Reshaping a minibinder against mycothiol acetyltransferase

Our target is mycothiol acetyltransferase, possibly just one domain of it: MQIKRITLSEYQLVTGLFDKYRVFYKQPSDIPLAEKFIRERLENKESVIFVAFDNDGSPAGFTQLYPLISSVRAIKNWLLNDLYVDAAYRKQGVGEALIKTAMDFAAGENAVYLKLETAVDNYAAQSLYEAIGFKKQEPETGYLTYKIEVNKQ

Our starting binder is: GSGSGPVDEDIRREMLDKFFDYFPMLTEDERRQIEEALREFMRQNPDASANEILGFLMDYAIAIKKARGEHDFLFLIDAITDLSEFFQYLASQ

Predicted complex (target, then binder):
């Protein structure tokens, strides 16, 4: 198994996995959409994508990281936003290798932390991430979040 | 399937078998310990969700590994989705 940070020209190597990831989260399969989304993220340098390959060069899983920028602290940290292992490649250490790669990448970028989020009722994921060493954060208490729709045309 | 009354022993056994596939390092005694603990947990929590059952098992197995001085848990990253889907499938039967 090999893990590679893919470039813009390599966006097609992850398109199928990203589509499966979206279907896993109850979205309809849409390969053209998945392709466009991934290509735009890489073209605009908005994410970092690592892909795991089996010994035959087939994509087995991926992780996508987004930067988290703190103006006040003048630092860049990273959000592990996507982690997906194809069902055919489970139990082969693919997810482990991907998350290690993400942590090593963030450390190499001089980040203070790597952040992830999981559902409040995903108790197994919570237990696992805490056992790995992730620290559960308290809800933000000093600030409110506001949104306004911008697509009214 | 019927969801009334005590948890089906066959469903519990299937959940445990799938769970233990991700923990081949557990001894036979440790597996019996987890099985008994799950039986008691489900007896006290007859309406426990698939997520609550899996969370209980994960906590317990992690505690056993920690008690043995084992601190590498990253190998379980692959397991969360697989086990969660399987447990939800079994609970819907």
């Amino acid at each position: 198994m090999q893990i590679k940070r893919i470039t813009l020209s390599e966006y097609q190597l992850v398109t199928g996995l990203f589509d499966k990831y979206r279907v896993f989260y109850k979205q309809p399969s849409d390969i053209p959409l998945a392709e466009k989304f991934i290509r735009e993220r890489l073209e605009n340098k908005e994410s970092v994508i690592f892909v795991a390959f089996d010994n035959d060069g087939s994509p087995a899983g991926f992780t996508q990281l987004y930067p988290l920028i703190s103006s006040v602290r003048a630092i860049k940290n990273w959000l592990l936003n996507d982690l997906y292992v194809d069902a055919a490649y489970r139990k082969q250490g693919v997810g482990e290798a991907l998350i290690k790669t993400a942590m090593d990448f963030a450390a190499g970028e001089n980040a203070v932390y790597l952040k992830l989020e999981t559902a409040v009722d995903n108790y197994a994921a919570q237990s696992l991430y805490e056992a790995i060493g992730f620290k559960k954060q308290e809800p933000e208490t000093g600030y409110l979040t506001y949104k306004i729709e911008v697509n009214k045309q | 399937g019927s969801g009334s009354g005590p948890v089906d022993e066959d469903i519990r056994r299937e959940m445990l078998d799938k769970f233990f596939d991700y923990f081949p390092m557990l001894t036979e005694d440790e597996r019996r310990q987890i099985e008994e603990a799950l039986r008691e947990f489900m007896r006290q929590n007859p309406d426990a969700s698939a997520n609550e059952i899996l969370g209980f098992l994960m906590d317990y197995a992690i505690a056993i590994k920690k008690a043995r001085g084992e601190h590498d848990f990253l190998f379980l990253i692959d397991a969360i989705t697989d086990l969660s889907e399987f447990f939800q499938y079994l609970a819907s039967q």

Every structure here, and every gain, loss or tie, is computed rather than measured.

We begin with L54K+L76N. The binder's L54 rests against target A124, and its L76 against target L128. In summary, the prediction is a large setback. No reliable bound arrangement emerges, so we have no new contacts to inspect. Plausibly, these nonpolar target residues make poor partners for a charge and an amide.

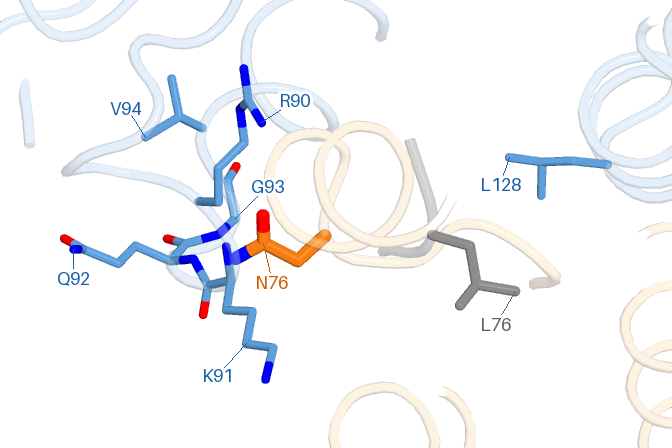
L76N overlaid on the earlier pose near target L128, with the old side chain gray, the new one orange and target residues blue. Each close-up shows one of several predicted models, with close polar atoms joined by dashes; the text follows the consensus of the predictions, so the two can differ.

Still on the starting design, we try F75H+I80V+D82F. Binder F75 grazes target E96, I80 lies against target A125 and L128, and D82 just reaches target R90. What follows for predicted binding is impairment. H75 remains marginal, V80 adds target A124, and F82 leans on R90. Elsewhere, binder N51 gains a hydrogen bond to target D121, while binder D78 loses one to the backbone of target K91. These mixed changes leave the cause unclear.

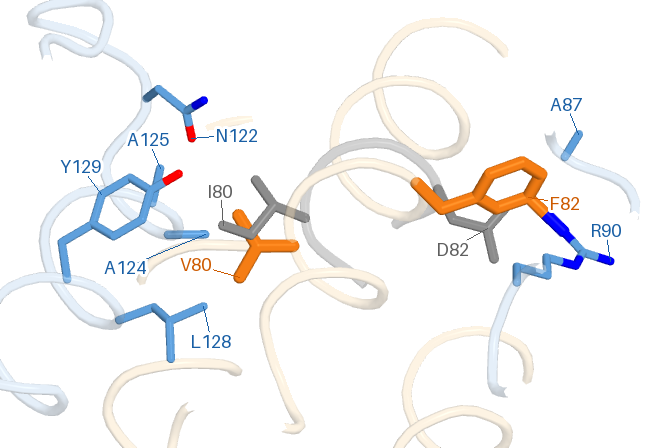
I80V and D82F, with target R90, A124, A125 and L128.

Next is F73M+F75H+I80Y. Binder F73 touches target A131, F75 grazes target E96, and I80 meets target A125 and L128. Given these substitutions, the binder is predicted to bind far worse. The model cannot place it with confidence. Tyrosine may be too bulky at 80, though losing the ring at 73 could also matter.

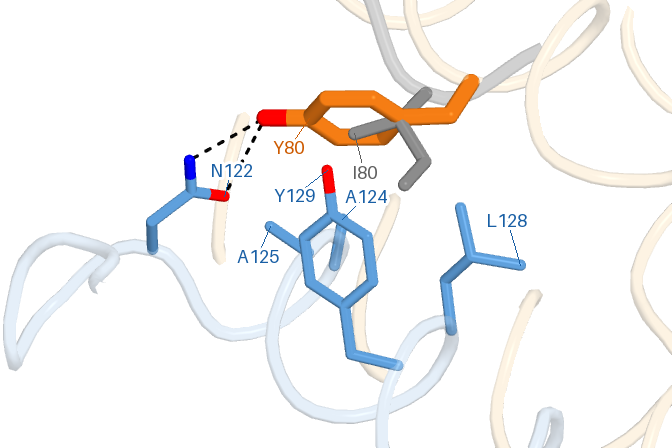
I80Y among target A124, A125, L128 and Y129.

Now consider E52K+L74D. Binder E52 lies against target Y123, and L74 nestles among target E96, I99, K100 and I132. We classify this mutant as strongly reducing predicted affinity. K52 still touches Y123. D74 hydrogen-bonds to E96 through its backbone, but gives up the leucine's packing and brings like charges together. That exchange looks the likelier culprit.

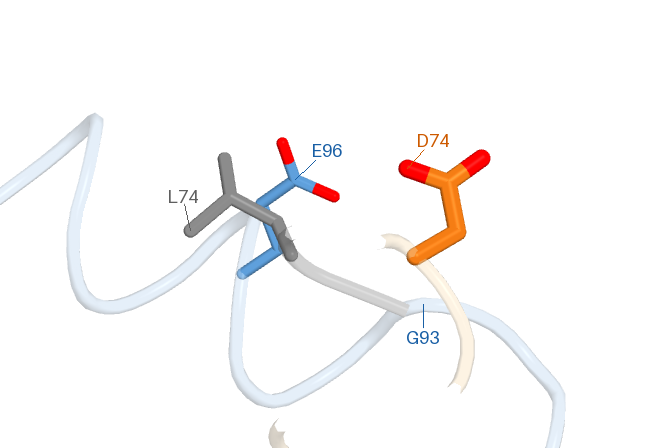
L74D near target G93 and E96, with the old binder overlaid on the new pose.

We turn to E52Q+D78Y. Binder E52 contacts target Y123, while D78 hydrogen-bonds to the backbone of target K91, G93 and G95. The computed verdict is a major setback, with no dependable complex. A small carboxylate is well suited to gathering backbone NH groups in a loop, and a tyrosine probably cannot fit or bond in the same way.

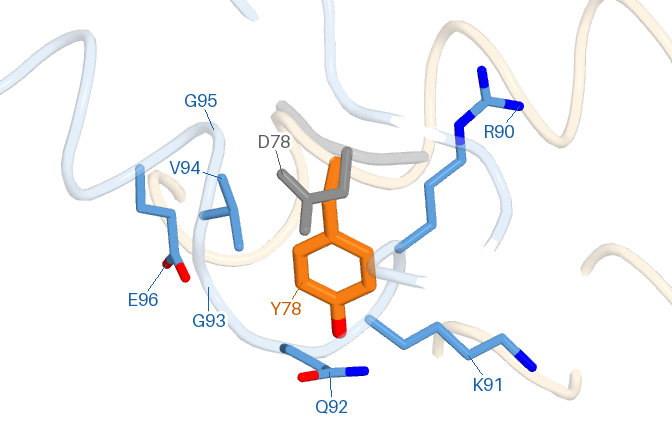
D78Y beside the target stretch from R90 to E96.

Our next mutant is D72E+L74E. Binder D72 sits near the like charge of target E96, and L74 packs against target E96, I99, K100 and I132. The predicted consequence is severe impairment. No convincing docking is found. We have again put an acid at 74, which suggests that this largely greasy patch, bordered by a glutamate, disfavors negative charge.

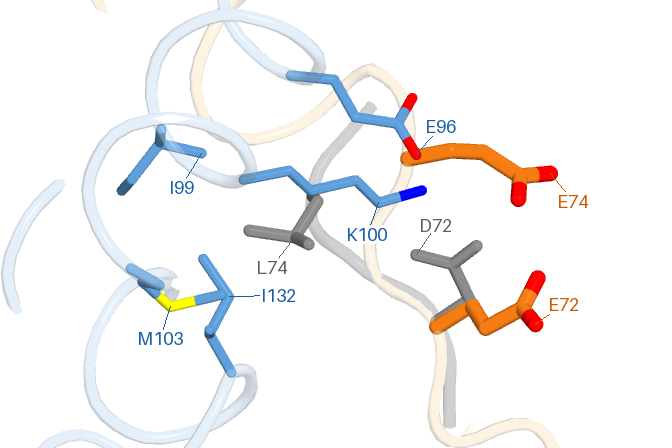
D72E and L74E overlaid on the earlier pose, near target E96, I99, K100 and I132.

With D72G+E85S, we remove two binder acids: D72, close to target E96, and E85, which rests on target F24. So altered, the binder is predicted to bind much worse. Its position on the target is uncertain. Relieving a repulsion might sound helpful, but glycine may loosen the binder's loop, and serine offers F24 less surface. We cannot separate those possibilities.

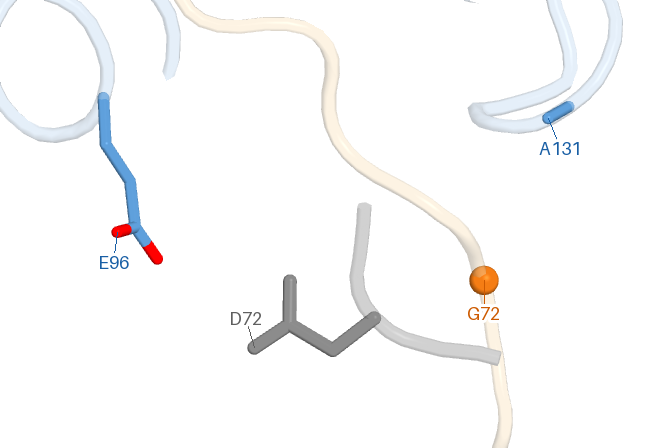
D72G overlaid on the earlier pose, with target E96 and A131.

Now take D21A+L76N. Binder D21 forms a salt bridge with target K91, and L76 covers target L128. This mutant is classed as sharply lowering predicted affinity, and it yields no trustworthy pose. Both mutants containing L76N fare badly, consistent with a need for a hydrophobic side chain there, although alanine at 21 also cannot make the salt bridge.

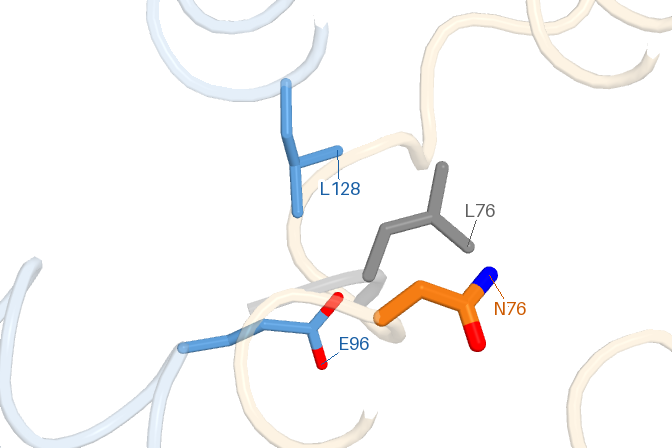
L76N with target E96 and L128.

Then comes L54V+I77Q. Binder L54 touches target A124, while I77 reaches target L83, G95, I99, Y129 and I132. Our summary is a large predicted setback. The binding geometry is again unresolved. Burying glutamine's amide among so many nonpolar groups is probably costly, and the shorter valine may contribute.

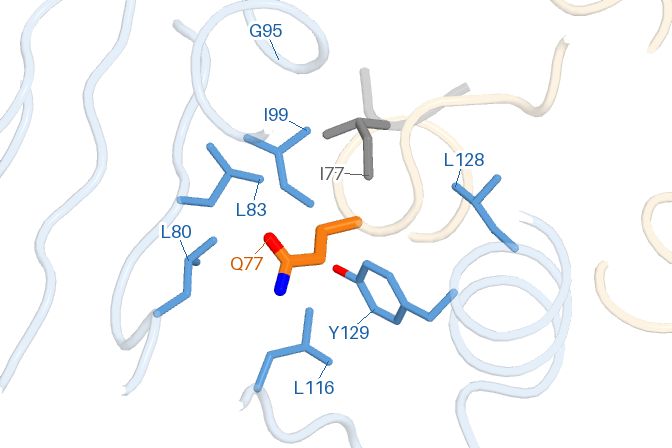
I77Q overlaid on the earlier pose, among target L83, G95, I99, L128 and Y129.

We move to R13Q+K66R+F75H. Binder R13 has no lasting target contact, K66 touches target A131, and F75 brushes target E96. The modelled effect is impaired binding. Q13 stays clear of the target, R66 and H75 behave like their predecessors, and binder D82 now lies against target R90. These contacts do not explain the decline.

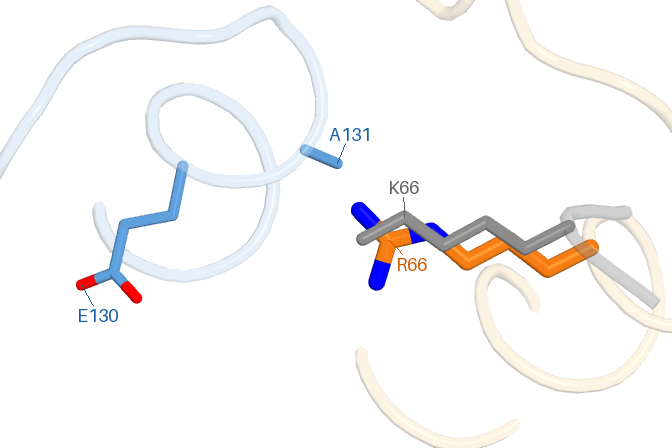
K66R beside target E130 and A131.

Consider Y22L+F75M. Binder Y22 lies against target K91, and F75 has only its glancing contact with target E96. With this pair, the expected result is much poorer binding. L22 hardly reaches K91, M75 stays peripheral, and binder D82 picks up target R90. An aromatic face can support a lysine's long chain, so losing that support may be part of the cost.

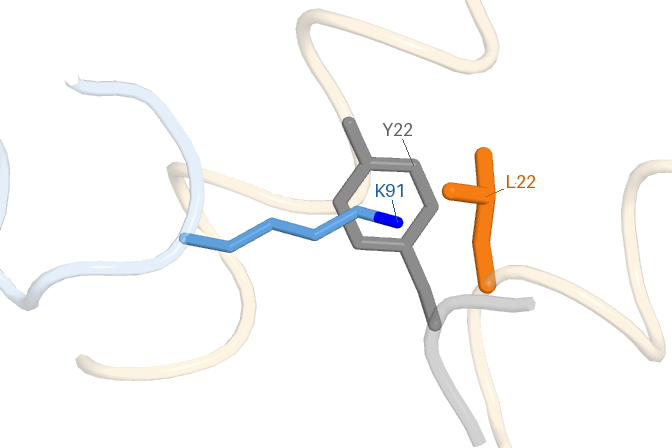
Y22L and target K91, with the old binder overlaid on the new pose.

Next we have Y22I+I62F+D78Q. Binder Y22 supports target K91, I62 contacts target S127 and A131, and D78 bonds to the target backbone at K91, G93 and G95. The classification is a steep drop in predicted affinity. No credible complex forms in the model. Glutamine lacks the aspartate's charge and compactness, but the ring lost at 22 and the bulk added at 62 are suspects too.

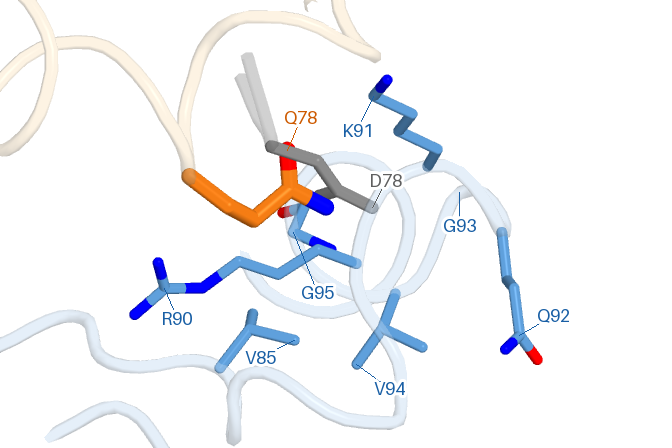
D78Q beside target V85 and the stretch from R90 to G95.

Now we try S4G+T81L. Binder S4 makes no stable contact with the target, and T81 touches target F24. In sum, the prediction is an improvement. G4 remains uninvolved, while L81 reaches target F24, Y84, V85 and R90, and binder E85 gains a salt bridge to R90. The larger hydrophobic side chain probably fills space that threonine leaves open, though it is not tested alone. We carry both substitutions forward as the running best.

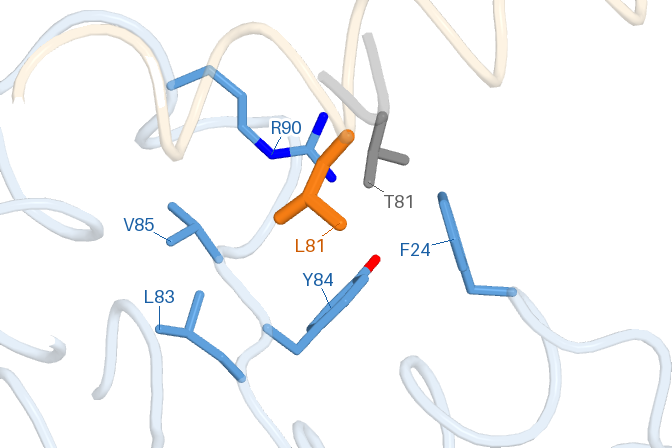
T81L among target F24, L83, Y84, V85 and R90.

On that background we make L74F+D82F. Binder L74 currently touches target E96, K100, M103 and I132, and D82 forms a salt bridge with target R90. What follows is enhanced binding, as computed. F74 keeps those partners and adds target I99. F82 gives up the salt bridge but spreads across target V85, D86, A87 and R90. Some neighboring contacts come and go, and broader packing plausibly accounts for the gain. Since D82F also appeared in an earlier setback, we cannot credit it alone. This mutant becomes the running best.

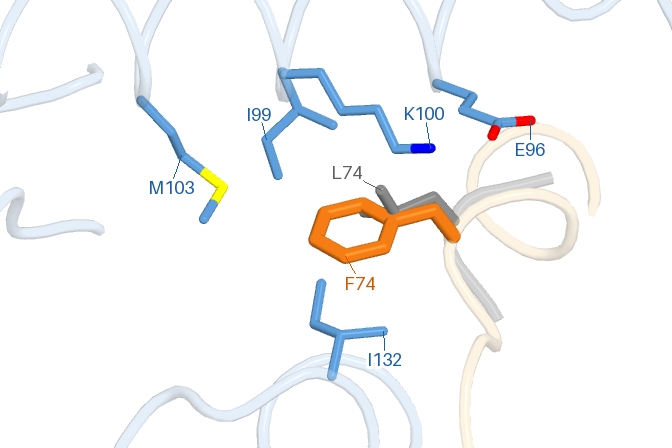
L74F among target E96, I99, K100, M103 and I132.

We then apply I77V+I80V. In the running best, binder I77 contacts target G95, E96, I99 and L128, and I80 contacts target A124, A125, L128 and Y129. This mutant is predicted to bind worse. V77 retains its partners, V80 loses Y129, and binder D78 trades its backbone hydrogen bond at target K91 for one at G93. Removing a carbon from each side chain may leave the interface less snug.

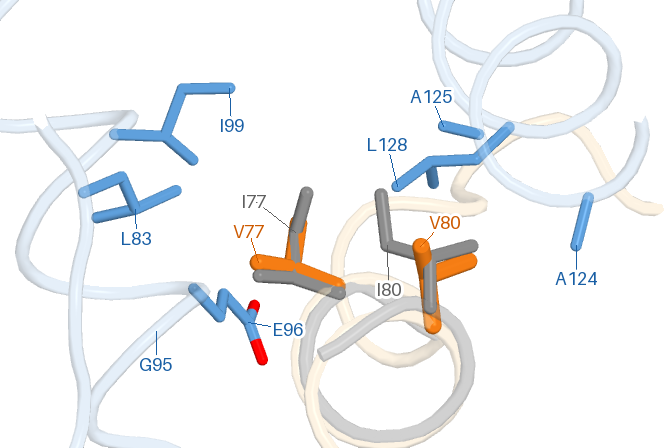
I77V and I80V, with target G95, E96, I99, A124, A125 and L128.

Returning to the running best, we test F75H+I80V. Binder F75 skims target E96, and I80 touches target A124, A125, L128 and Y129. We class this mutant as roughly neutral for predicted affinity, and do not keep it. H75 still only skims E96, and V80 retains just A125 and L128. Valine at 80 seems tolerable here, which points toward I77V, or the double shortening, in the previous mutant.

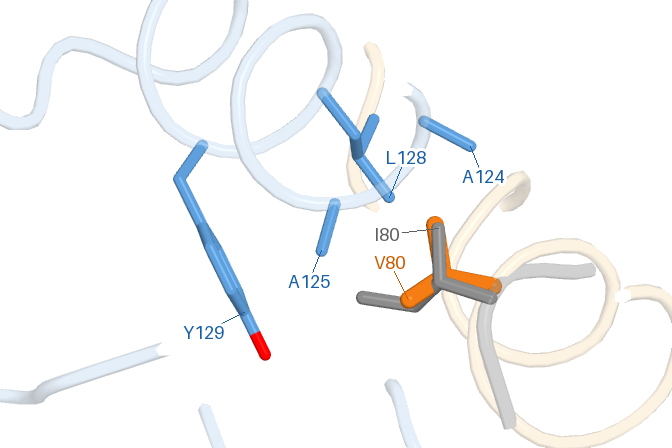
I80V with target A124, A125, L128 and Y129.

Next is Y22F+Q44E+I77V. Binder Y22 rests on target K91, Q44 has no persistent target partner, and I77 meets target G95, E96, I99 and L128. The computed result is a heavy setback. F22 still contacts K91, and E44 stays off the target. V77 loses E96, binder I80 loses target Y129, and binder D78 shifts a backbone hydrogen bond from target K91 to V94. Both I77V mutants disturb D78, hinting that isoleucine helps seat this helix, although the missing hydroxyl at 22 or the new charge at 44 may add to the loss.

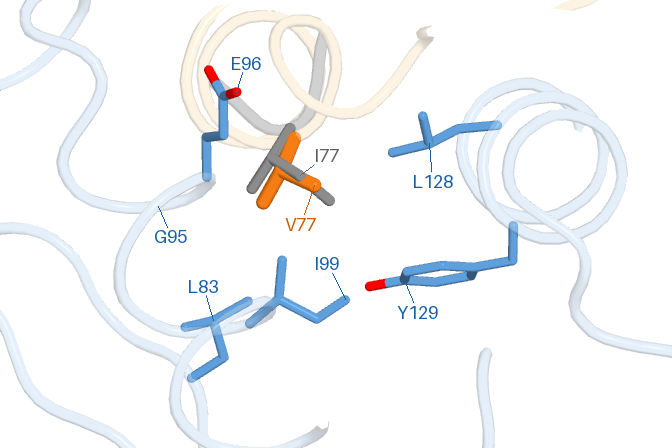
I77V among target L83, G95, E96, I99, L128 and Y129.

Now consider K18E+K65L+F75H. Binder K18 and K65 have no steady partners on the target, and F75 grazes target E96. The predicted effect on binding is enhancement. E18 forms a salt bridge with target K91, L65 stays off the target, and H75 remains marginal. Binder I77 also gains target I132, among other small shifts. Offering K91 a second acidic partner is an appealing explanation, but the three substitutions share the credit. We keep them all.

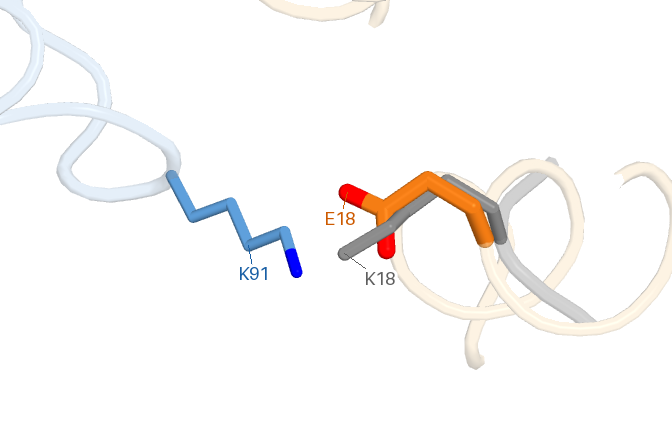
K18E beside target K91.

That mutant is our overall best. It carries S4G+K18E+K65L+L74F+F75H+T81L+D82F, has a confidently modelled interface, and is predicted to bind far better than the starting design.

Its sequence is: GSGGGPVDEDIRREMLDEFFDYFPMLTEDERRQIEEALREFMRQNPDASANEILGFLMDYAIAILKARGEHDFFHLIDAILFLSEFFQYLASQ

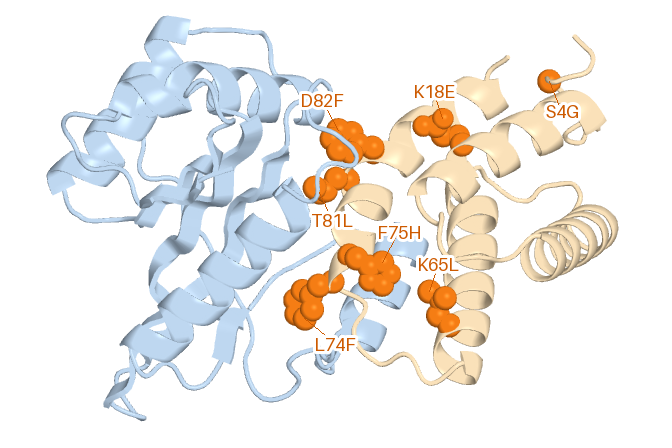
The whole final complex, with the target pale blue, the binder pale orange and side chains that differ from the start as orange spheres.

So what does this target want? The predictions favor a hydrophobic face on the binder's fourth helix. Binder F74 covers target I99, M103 and I132, L76 meets target L128, and I77 sits against target G95, I99, L128 and I132. A medium aliphatic residue at binder position 80 fits target A125 and L128. Further along, binder L81 ends up against target L83 and V85, F82 spans target V85, D86, A87 and R90, and E85 rests on target F24. From the third helix, binder L54, M58 and I62 extend the packing over target A124, L128 and A131.

Around that face, the predictions favor precise polar partners: aspartate at binder position 78 for the target's loop backbone, and acids at 18 and 21, alongside tyrosine at 22, for target K91. They argue against acids at binder position 74, polar side chains at 76 and 77, shortening 77, a bulky ring at 80, and replacing D78 or Y22. Because every mutant combines substitutions, we should treat each of these preferences as an inference.